The target is an ATPase from Rhizobium: MSKTDLEVSLPSDREISMARSFDAPREMIFKAYTTPELLKRWLVPFDSELGVCEIDLRVDGKLRLVWRMEGQPDLGLTSIFKEIVPPERLVATEIFDGGAESLSTLTFEERGGRTVMTNTIFYDSRETRDFVLKTGMSAGVSDAYDKLETLLATMPAA

The starting binder is a nanobody, numbered sequentially along its chain: EVQLVESGGGLVQAGGSLRLSCAASGRSISDFNVGWFRQAPGKERTFVARIFATDDSTYYADSVKGRFTISRDNAKNTVYLQMNSLKPEDTAIYYCAASNGWGGFLFYGYWGQGTQVTVSS

Backbone model:
């Protein structure tokens, strides 16, 4: 069974778009994204873990994540939800501690029993977008999405 | 899953040169952004130089610009730090580290054991 690769595109000079197909209904993936106990199991790239995972799932609600990785300072993210349209769309600001604000638009589109999840991030500048590409962010996203695929396979059909 | 081993440190007089090596095993070094860091006694570890996997672009701390050069040799699975015009303030344990990015930041998840550089006046 072949793994679906992460597709990365640059819709504009201030955006990165990342898409991947999952073998699950979009309601299940939306739940995995918005339930703290599930999010802690998959949004943990490489050997990181979430020490803080708090979600106030409402418009203007706050998402707070803190990743830990041994031998480095913690990395924190604060997001404010701007749109919540279950199960198809989440829009939120993202501010990593010490960084600039970006805007994440996350969509879930079902096709033939699979779901394409697309995250398009709009950065404050071309320079920020280009630096994020240079960090190899797509490898971290791909690693986390592999964990999501594993998690989805273990969730009961109900 | 990647192991990193630094070598090439030693005692050198001010104005001298050293070349540090960071040999990788288990994985290809070309898969990672690689950085050099240093830690003087009683001080926090500080950034020295980095090379990006995607385009081999380099970035240096201001204190070492023009004196240090980071480079990569994929055939030897090794990253180098050429250190010229060394000063006593360059005295430190030097570490290499490998990273992939997350959220626009470099997560250095793999570290070597360090190699001592001592610069005498």
């Amino acid at each position: 069974m072949s793994k679906t690769d992460l597709e990365v595109s640059l819709p504009s000079d201030r955006e990165i778009s990342m898409a991947r197909s999952f073998d699950a209904p979009r309601e299940m993936i939306f739940k995995a994204y918005t339930t703290p106990e599930l999010l802690k199991r998959w949004l943990v790239p490489f050997d990181s873990e979430l020490g803080v995972c708090e979600i106030d799932l409402r418009v203007d609600g706050k998402l707070r994540l803190v990743w830990r990785m041994e031998g480095q300072p913690d990395l924190g993210l604060t997001s404010i939800f701007k749109e919540i349209v279950p199960p198809e769309r989440l829009v939120a600001t993202e501010i990593f501690d010490g960084g600039a604000e970006s805007l994440s638009t996350l969509t879930f589109e079902e096709r033939g029993g699979r779901t394409v999840m697309t995250n398009t991030i709009f950065y404050d500048s071309r320079e920020t977008r280009d630096f994020v590409l240079k960090t190899g962010m797509s490898a971290g996203v791909s690693d986390a999405y592999d964990k999501l695929e594993t998690l989805l396979a273990t969730m009961p059909a109900a | 899953e990647v192991q990193l081993v630094e070598s090439g440190g030693g005692l050198v007089q001010a104005g001298g040169s050293l070349r540090l090596s960071c040999a990788a095993s288990g994985r290809s070094i070309s898969d990672f952004n690689v950085g050099w860091f240093r830690q003087a006694p009683g001080k926090e570890r500080t950034f020295v130089a980095r090379i990006f996997a995607t385009d081999d672009s380099t970035y240096y701390a201001d204190s070492v610009k023009g004196r240090f050069t980071i480079s990569r040799d994929n055939a030897k699975n090794t990253v180098y730090l050429q250190m010229n015009s060394l000063k006593p303030e360059d005295t430190a344990i030097y570490y290499c580290a490998a990273s992939n990015g997350w959220g626009g930041f470099l997560f250095y998840g793999y570290w070597g054991q360090g190699t001592q550089v001592t610069v005498s006046s």

All structures here are computed, and each effect on binding is inferred from how the modelled interface scores, not from measurement.

## Step 1: N33T and Y108G

The starting design is the first incumbent. Replacing N33 in its CDR1 with threonine and Y108 in CDR3 with glycine is predicted to diminish binding. N33 originally hydrogen-bonds to the backbone of target T135, and the backbone of Y108 bonds to target Q72. The variant cannot be placed reliably, so the fate of either bond is unknown.

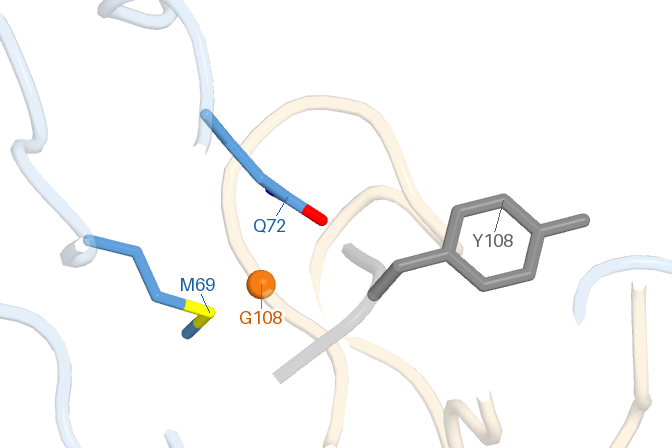
Y108G near target M69 and Q72, with the variant laid onto the earlier pose; in close-ups the old side chain is gray, the new one orange and the target blue. Throughout, dashed lines are the polar contacts of just the one model drawn; the text goes by what most predictions agree on, which may be fewer bonds.

## Step 2: N33F and G101Y

With aromatic rings at CDR1 position 33 and CDR3 position 101, predicted affinity is lower. Both original residues hydrogen-bond to the backbone of target T135, G101 through its own backbone. Such a close approach may leave little room for rings, although the variant's pose is too uncertain to show a clash.

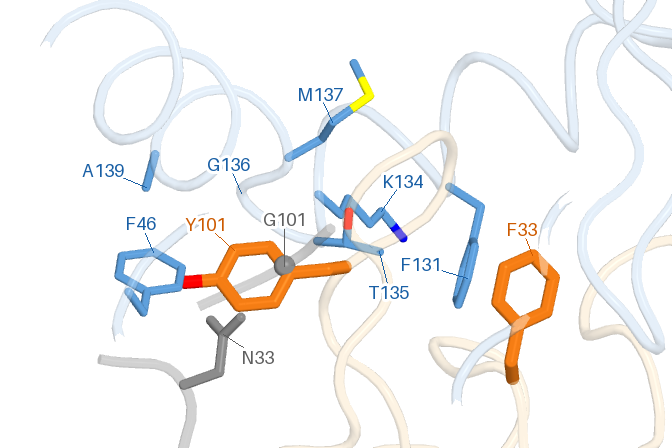
G101Y and N33F with target F46, F131 and the stretch from K134 to M137.

## Step 3: S57D and L106N

S57D in CDR2, paired with L106N in CDR3, comes out behind in the prediction. In the incumbent, S57 hydrogen-bonds to target K134 and L106 rests against target T135. Aspartate could in principle pair with the lysine, while asparagine gives up leucine's nonpolar surface, but no dependable pose emerges to separate these effects.

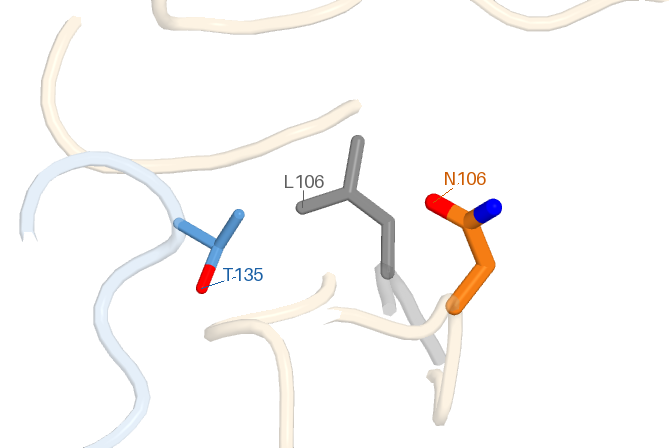
L106N beside target T135.

## Step 4: F52Y and Y108G

Combining F52Y in CDR2 with Y108G is inferior by the score. F52 lies against target F131 and K134, where an added hydroxyl would need room and a polar partner. Glycine may also loosen the CDR3 backbone that meets target Q72. The variant's placement is uncertain, and neither replacement can be blamed alone.

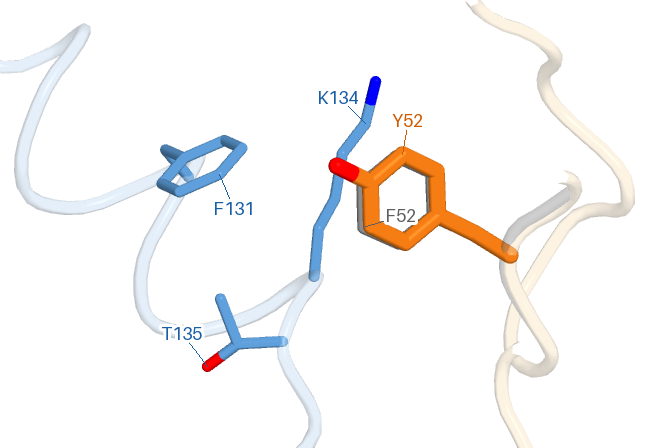
F52Y near target F131, K134 and T135, with the variant superimposed on the earlier pose.

## Step 5: N33Q

On its own, N33Q is predicted to diminish binding. Glutamine retains the amide with which N33 bonds to the backbone of target T135, but carries it one carbon farther out. The model finds no settled pose, which suggests that reach matters here even when the chemistry is conserved.

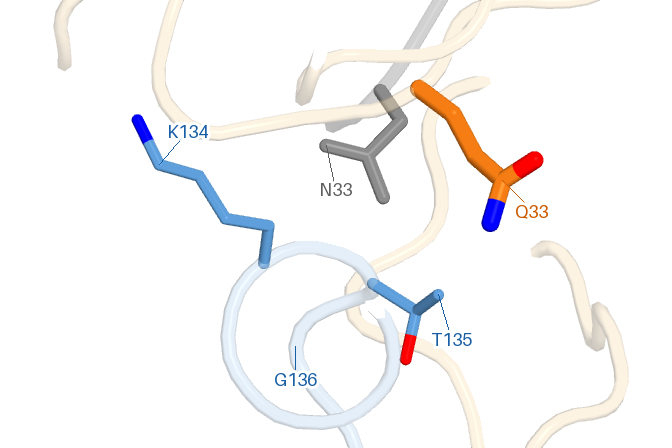
N33Q beside target K134, T135 and G136.

## Step 6: N100I, F107L and Y108H

These CDR3 replacements come out far ahead in the prediction and give a new incumbent. N100 touches target F46 and A139, whereas I100 lies against P45 and F46, a nonpolar loop surface that plausibly suits isoleucine better than an amide. F107 contacts target S48, M69 and L75; the smaller L107 meets Q72 and L75. H108 preserves the backbone bond to target Q72.

Elsewhere, binder T54 gains a hydrogen bond to the backbone of target K134, and binder Y110 gains one to target D47. The binder's F52 leaves target F131, and its D55 loses a salt bridge with K134. With changes this widespread, the gain belongs to the set as a whole.

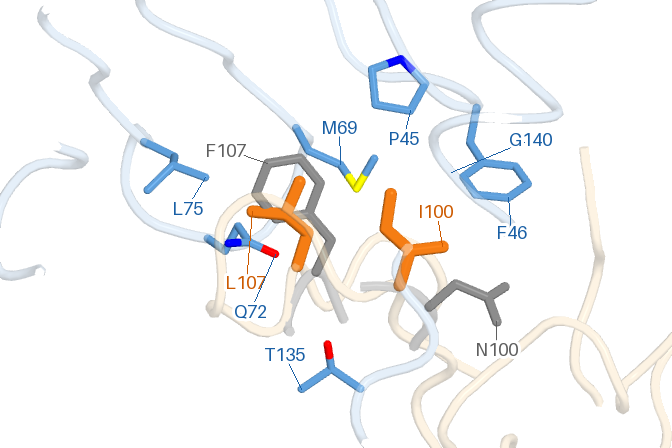
F107L and N100I among target P45, F46, M69, Q72 and L75.

## Step 7: I100W and G103V

Predicted affinity falls when CDR3 takes I100W and G103V. Tryptophan keeps isoleucine's contacts with target P45 and F46 and adds M69, while valine presses on target F96, which glycine only grazes. The added contact does not explain the loss; strain in the loop is one possibility.

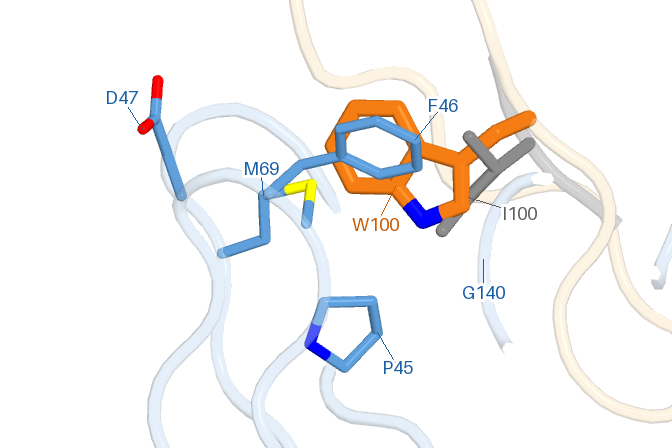
I100W with target P45, F46, D47 and M69.

## Step 8: Y59M and G101A

Y59M in CDR2 with G101A in CDR3 is far inferior by the score. Methionine lacks the hydroxyl with which Y59 can hydrogen-bond to target K134. Alanine adds a methyl group where the binder's backbone meets that of target T135, and restricts the loop's conformation. Either could matter, and the variant has no trustworthy pose to distinguish them.

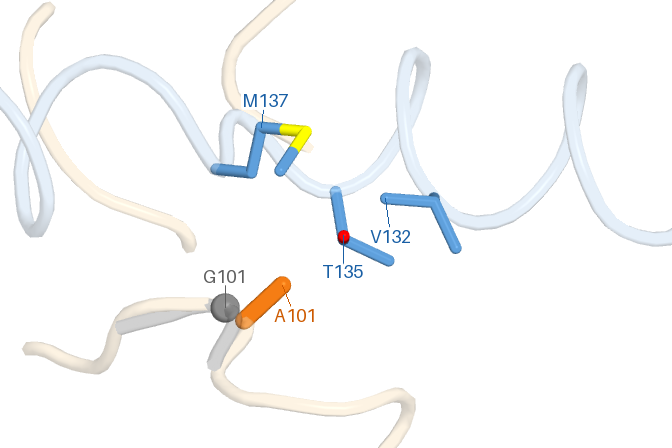
G101A near target V132, T135 and M137.

## Step 9: T54N and F105N

Asparagines at CDR2 position 54 and CDR3 position 105 are predicted to boost binding, and this variant becomes the incumbent. T54 engages target K134; N54 contacts both L133 and K134 and hydrogen-bonds to the backbone of each. Its amide seems well suited to the exposed carbonyls at this helix end.

N105 retains contact with target L75 but gives up phenylalanine's contacts with F96 and G99. Binder F52 returns to target F131 and binder D31 reaches target A139, while the backbone bond from binder G101 to target T135 drops out.

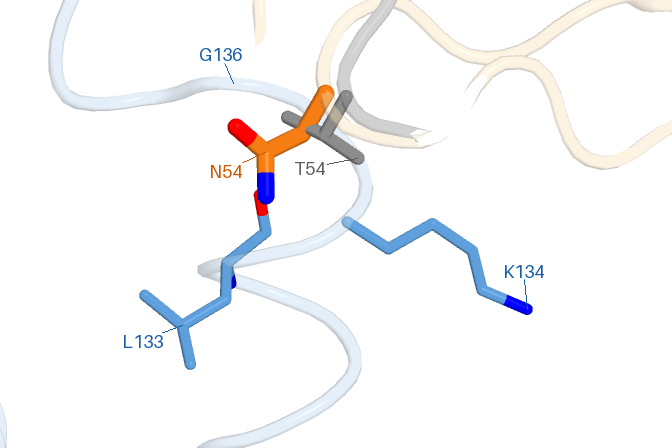
T54N beside target L133, K134 and G136.

## Step 10: N105T and L107F

N105T and L107F, both in CDR3, leave predicted affinity about the same. Threonine only skims target L75 and F131. Phenylalanine adds target W67 and M69 to leucine's contacts with Q72 and L75, and binder W102 gains target M137. The extra packing brings no net advantage, and the incumbent stays.

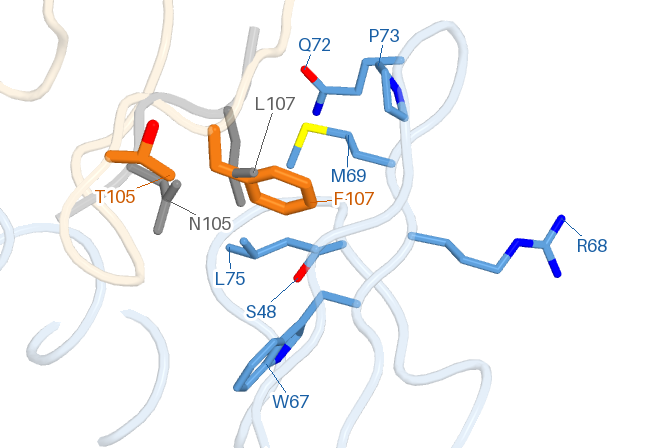
L107F and N105T near target W67, M69, Q72 and L75.

## Step 11: R27F and W102V

The pairing of R27F in CDR1 with W102V in CDR3 comes out behind in the prediction. R27 lies against target F46 and forms a salt bridge with D143, whereas phenylalanine finds no lasting partner. W102 spans a hydrophobic pocket of target L43, P45, W67, L75, G140 and V141. Valine reaches only W67, L75 and F96, and binder L107 picks up target M69. The lost charge pair and the underfilled pocket are both plausible costs.

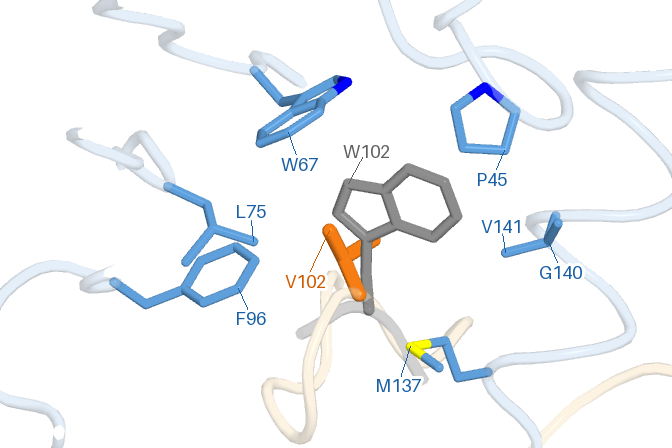
W102V among target P45, W67, L75, F96, G140 and V141.

## Step 12: Y110W

Y110W in CDR3 is about level by the score and is not kept. Tyrosine hydrogen-bonds to the side chain and backbone of target D47. Tryptophan keeps a bond to D47 and lies against F46 and M69. In CDR1, however, D31 loses target A139 and F32 loses target F46, which may cancel the benefit.

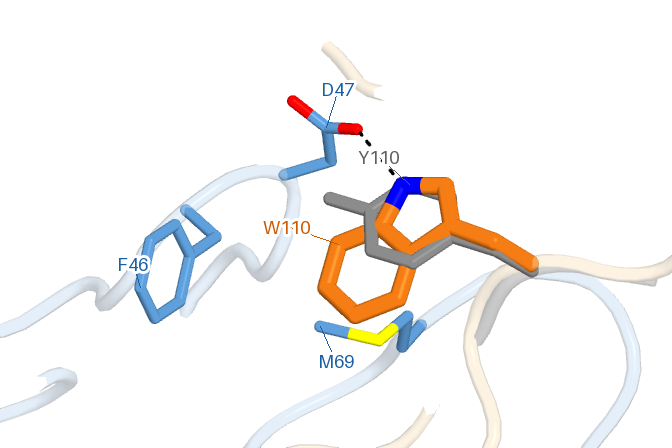
Y110W with target F46, D47 and M69.

## Step 13: I100V and G104I

Predicted affinity is much lower with I100V and G104I in CDR3. Valine shortens the side chain resting on target P45 and F46. Isoleucine puts a branched group where glycine just brushes target F131 and V132. That is the more drastic chemical change and may distort the loop, but the pose is too unreliable to confirm it.

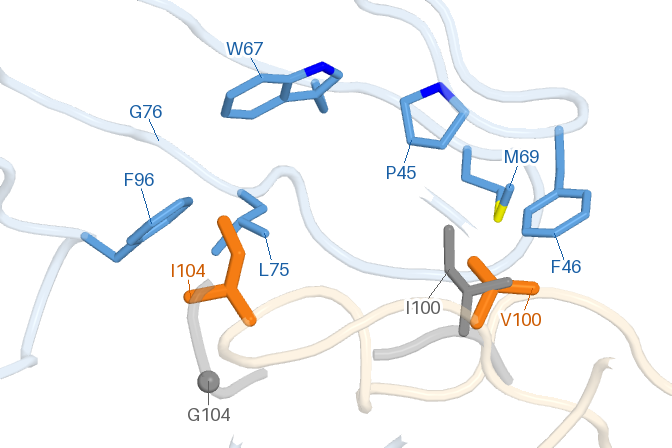
I100V and G104I near target P45, F46, W67, L75 and F96, with the variant laid onto the earlier pose.

## Step 14: N54I

The single CDR2 replacement N54I is inferior by the score. Isoleucine still touches target K134, but the hydrogen bonds to the L133 and K134 backbone disappear. Binder N33 and F52 also lose packing against target T135 and F131, respectively. Bonds gained from binder S57 to K134 and from G101 to T135 do not compensate, which supports a polar side chain at position 54.

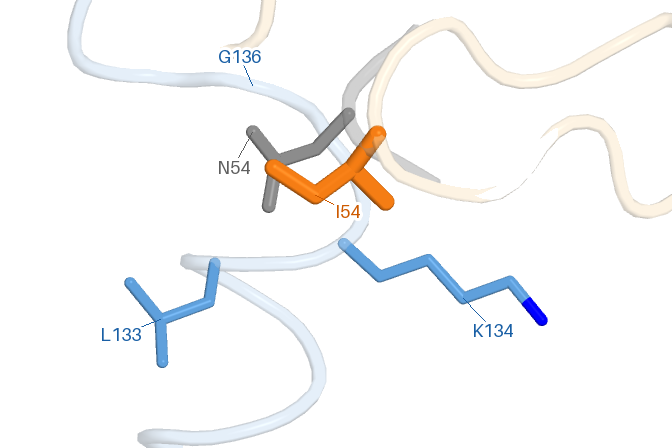
N54I beside target L133, K134 and G136.

## Step 15: N33D and H108Y

Together, N33D in CDR1 and H108Y in CDR3 are predicted to diminish binding. Aspartate stays against target T135, but the hydrogen bond shifts from the T135 backbone to that of G136. Tyrosine keeps histidine's backbone bond to target Q72. A negative charge near helix-end carbonyls could be costly, though its effect is not isolated.

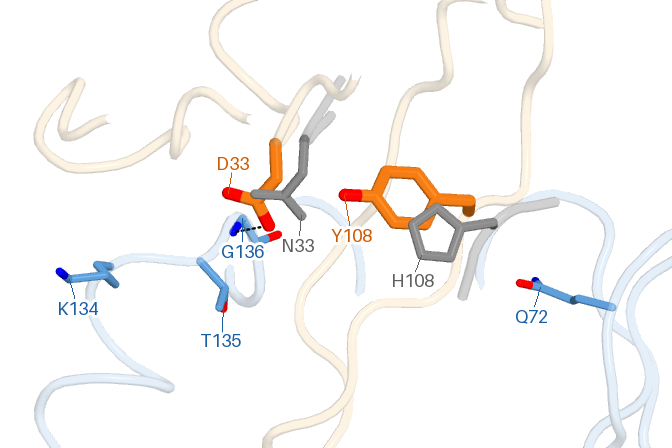
N33D and H108Y with target Q72, K134, T135 and G136.

## Step 16: D31Y, A53L and H108G

D31Y in CDR1, A53L in CDR2 and H108G in CDR3 come out roughly even with the incumbent, which remains. Y31 adds target F46 to aspartate's contact with A139, and L53 settles against target G136, which alanine scarcely reaches. G108 loses the bond to target Q72. Binder N105 gains target F96, L107 trades target Q72 for W67, and F32 leaves target F46. Gains and losses appear to balance.

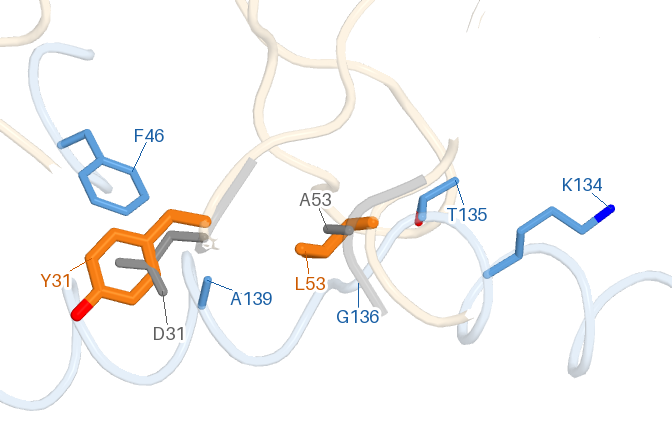
A53L and D31Y near target F46, K134, T135, G136 and A139.

## Step 17: D31Q and N33P

With D31Q and N33P in CDR1, predicted affinity is higher, and both are carried forward. Q31 keeps the contact with target A139 without aspartate's charge. P33 still rests on target T135, although it cannot donate asparagine's hydrogen bond. That bond is thus dispensable here, and a compact ring that stiffens the backbone may serve instead.

Binder A53 gains a backbone bond to target K134 as N54 loses its own, along with its packing against L133. Binder I100 reaches target M69, and F52 leaves target T135.

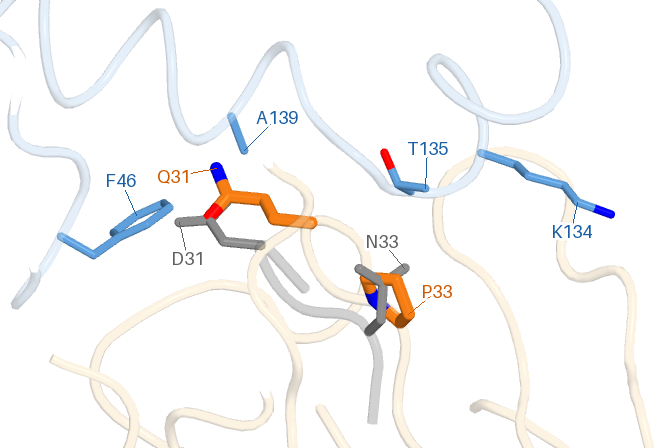
N33P and D31Q with target F46, K134, T135 and A139.

## Step 18: Y110W

Made on the current incumbent, Y110W is predicted to boost binding and is kept. The CDR3 residue trades tyrosine's hydrogen bond to target D47 for packing against F46, and binder F32 gains target A139. The same replacement was neutral in step 12, before D31Q and N33P. This time no CDR1 contact is lost, suggesting that the value of tryptophan depends on the neighbouring loop.

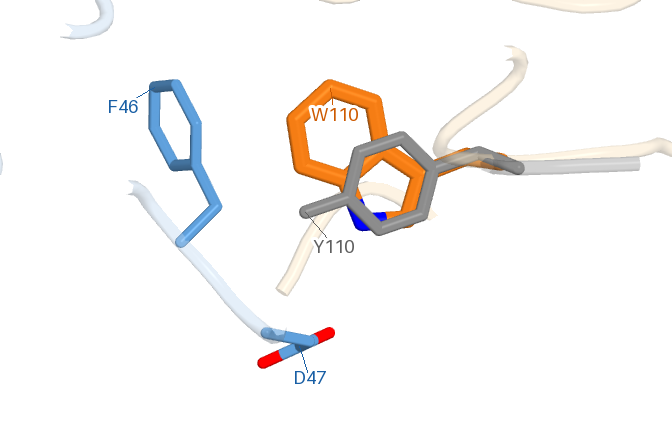
Y110W beside target F46 and D47.

## What this target wants

The best design overall carries D31Q, N33P, T54N, N100I, F105N, F107L, Y108H and Y110W. It comes out far ahead of the start in the prediction, with a confidently modelled interface.

Its sequence is: EVQLVESGGGLVQAGGSLRLSCAASGRSISQFPVGWFRQAPGKERTFVARIFANDDSTYYADSVKGRFTISRDNAKNTVYLQMNSLKPEDTAIYYCAASIGWGGNLLHGWWGQGTQVTVSS

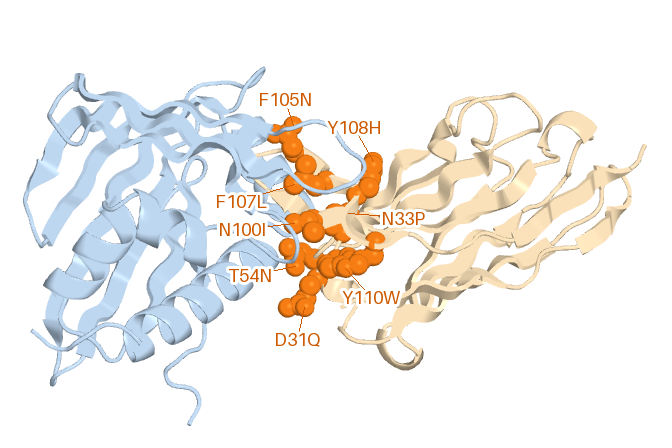
The final complex, with the target pale blue, the binder pale orange and side chains that differ from the start as orange spheres.

The predictions favor a large aromatic at binder position 102, filling the pocket between target P45, W67, L75 and V141. Around target F46 they favor nonpolar surface from binder F32, I100 and W110, with R27 alongside to pair with target D143.

The target helix end from F131 to T135 calls for both packing and hydrogen bonds. Binder F52, P33 and L106 supply nonpolar contact, the backbones of A53 and G101 bond to the target's backbone, and polar N54 and S57 engage L133 and K134. At target Q72, binder L107 provides packing and H108 a backbone bond.

The predictions argue against glutamine at binder position 33 and isoleucine at 54. Less certainly, since these replacements came in pairs, they discourage shrinking W102, removing the charge of R27, or adding side chains at G101, G103 and G104. More contact alone does not reliably raise predicted affinity, and a replacement that is neutral in one background can help in another.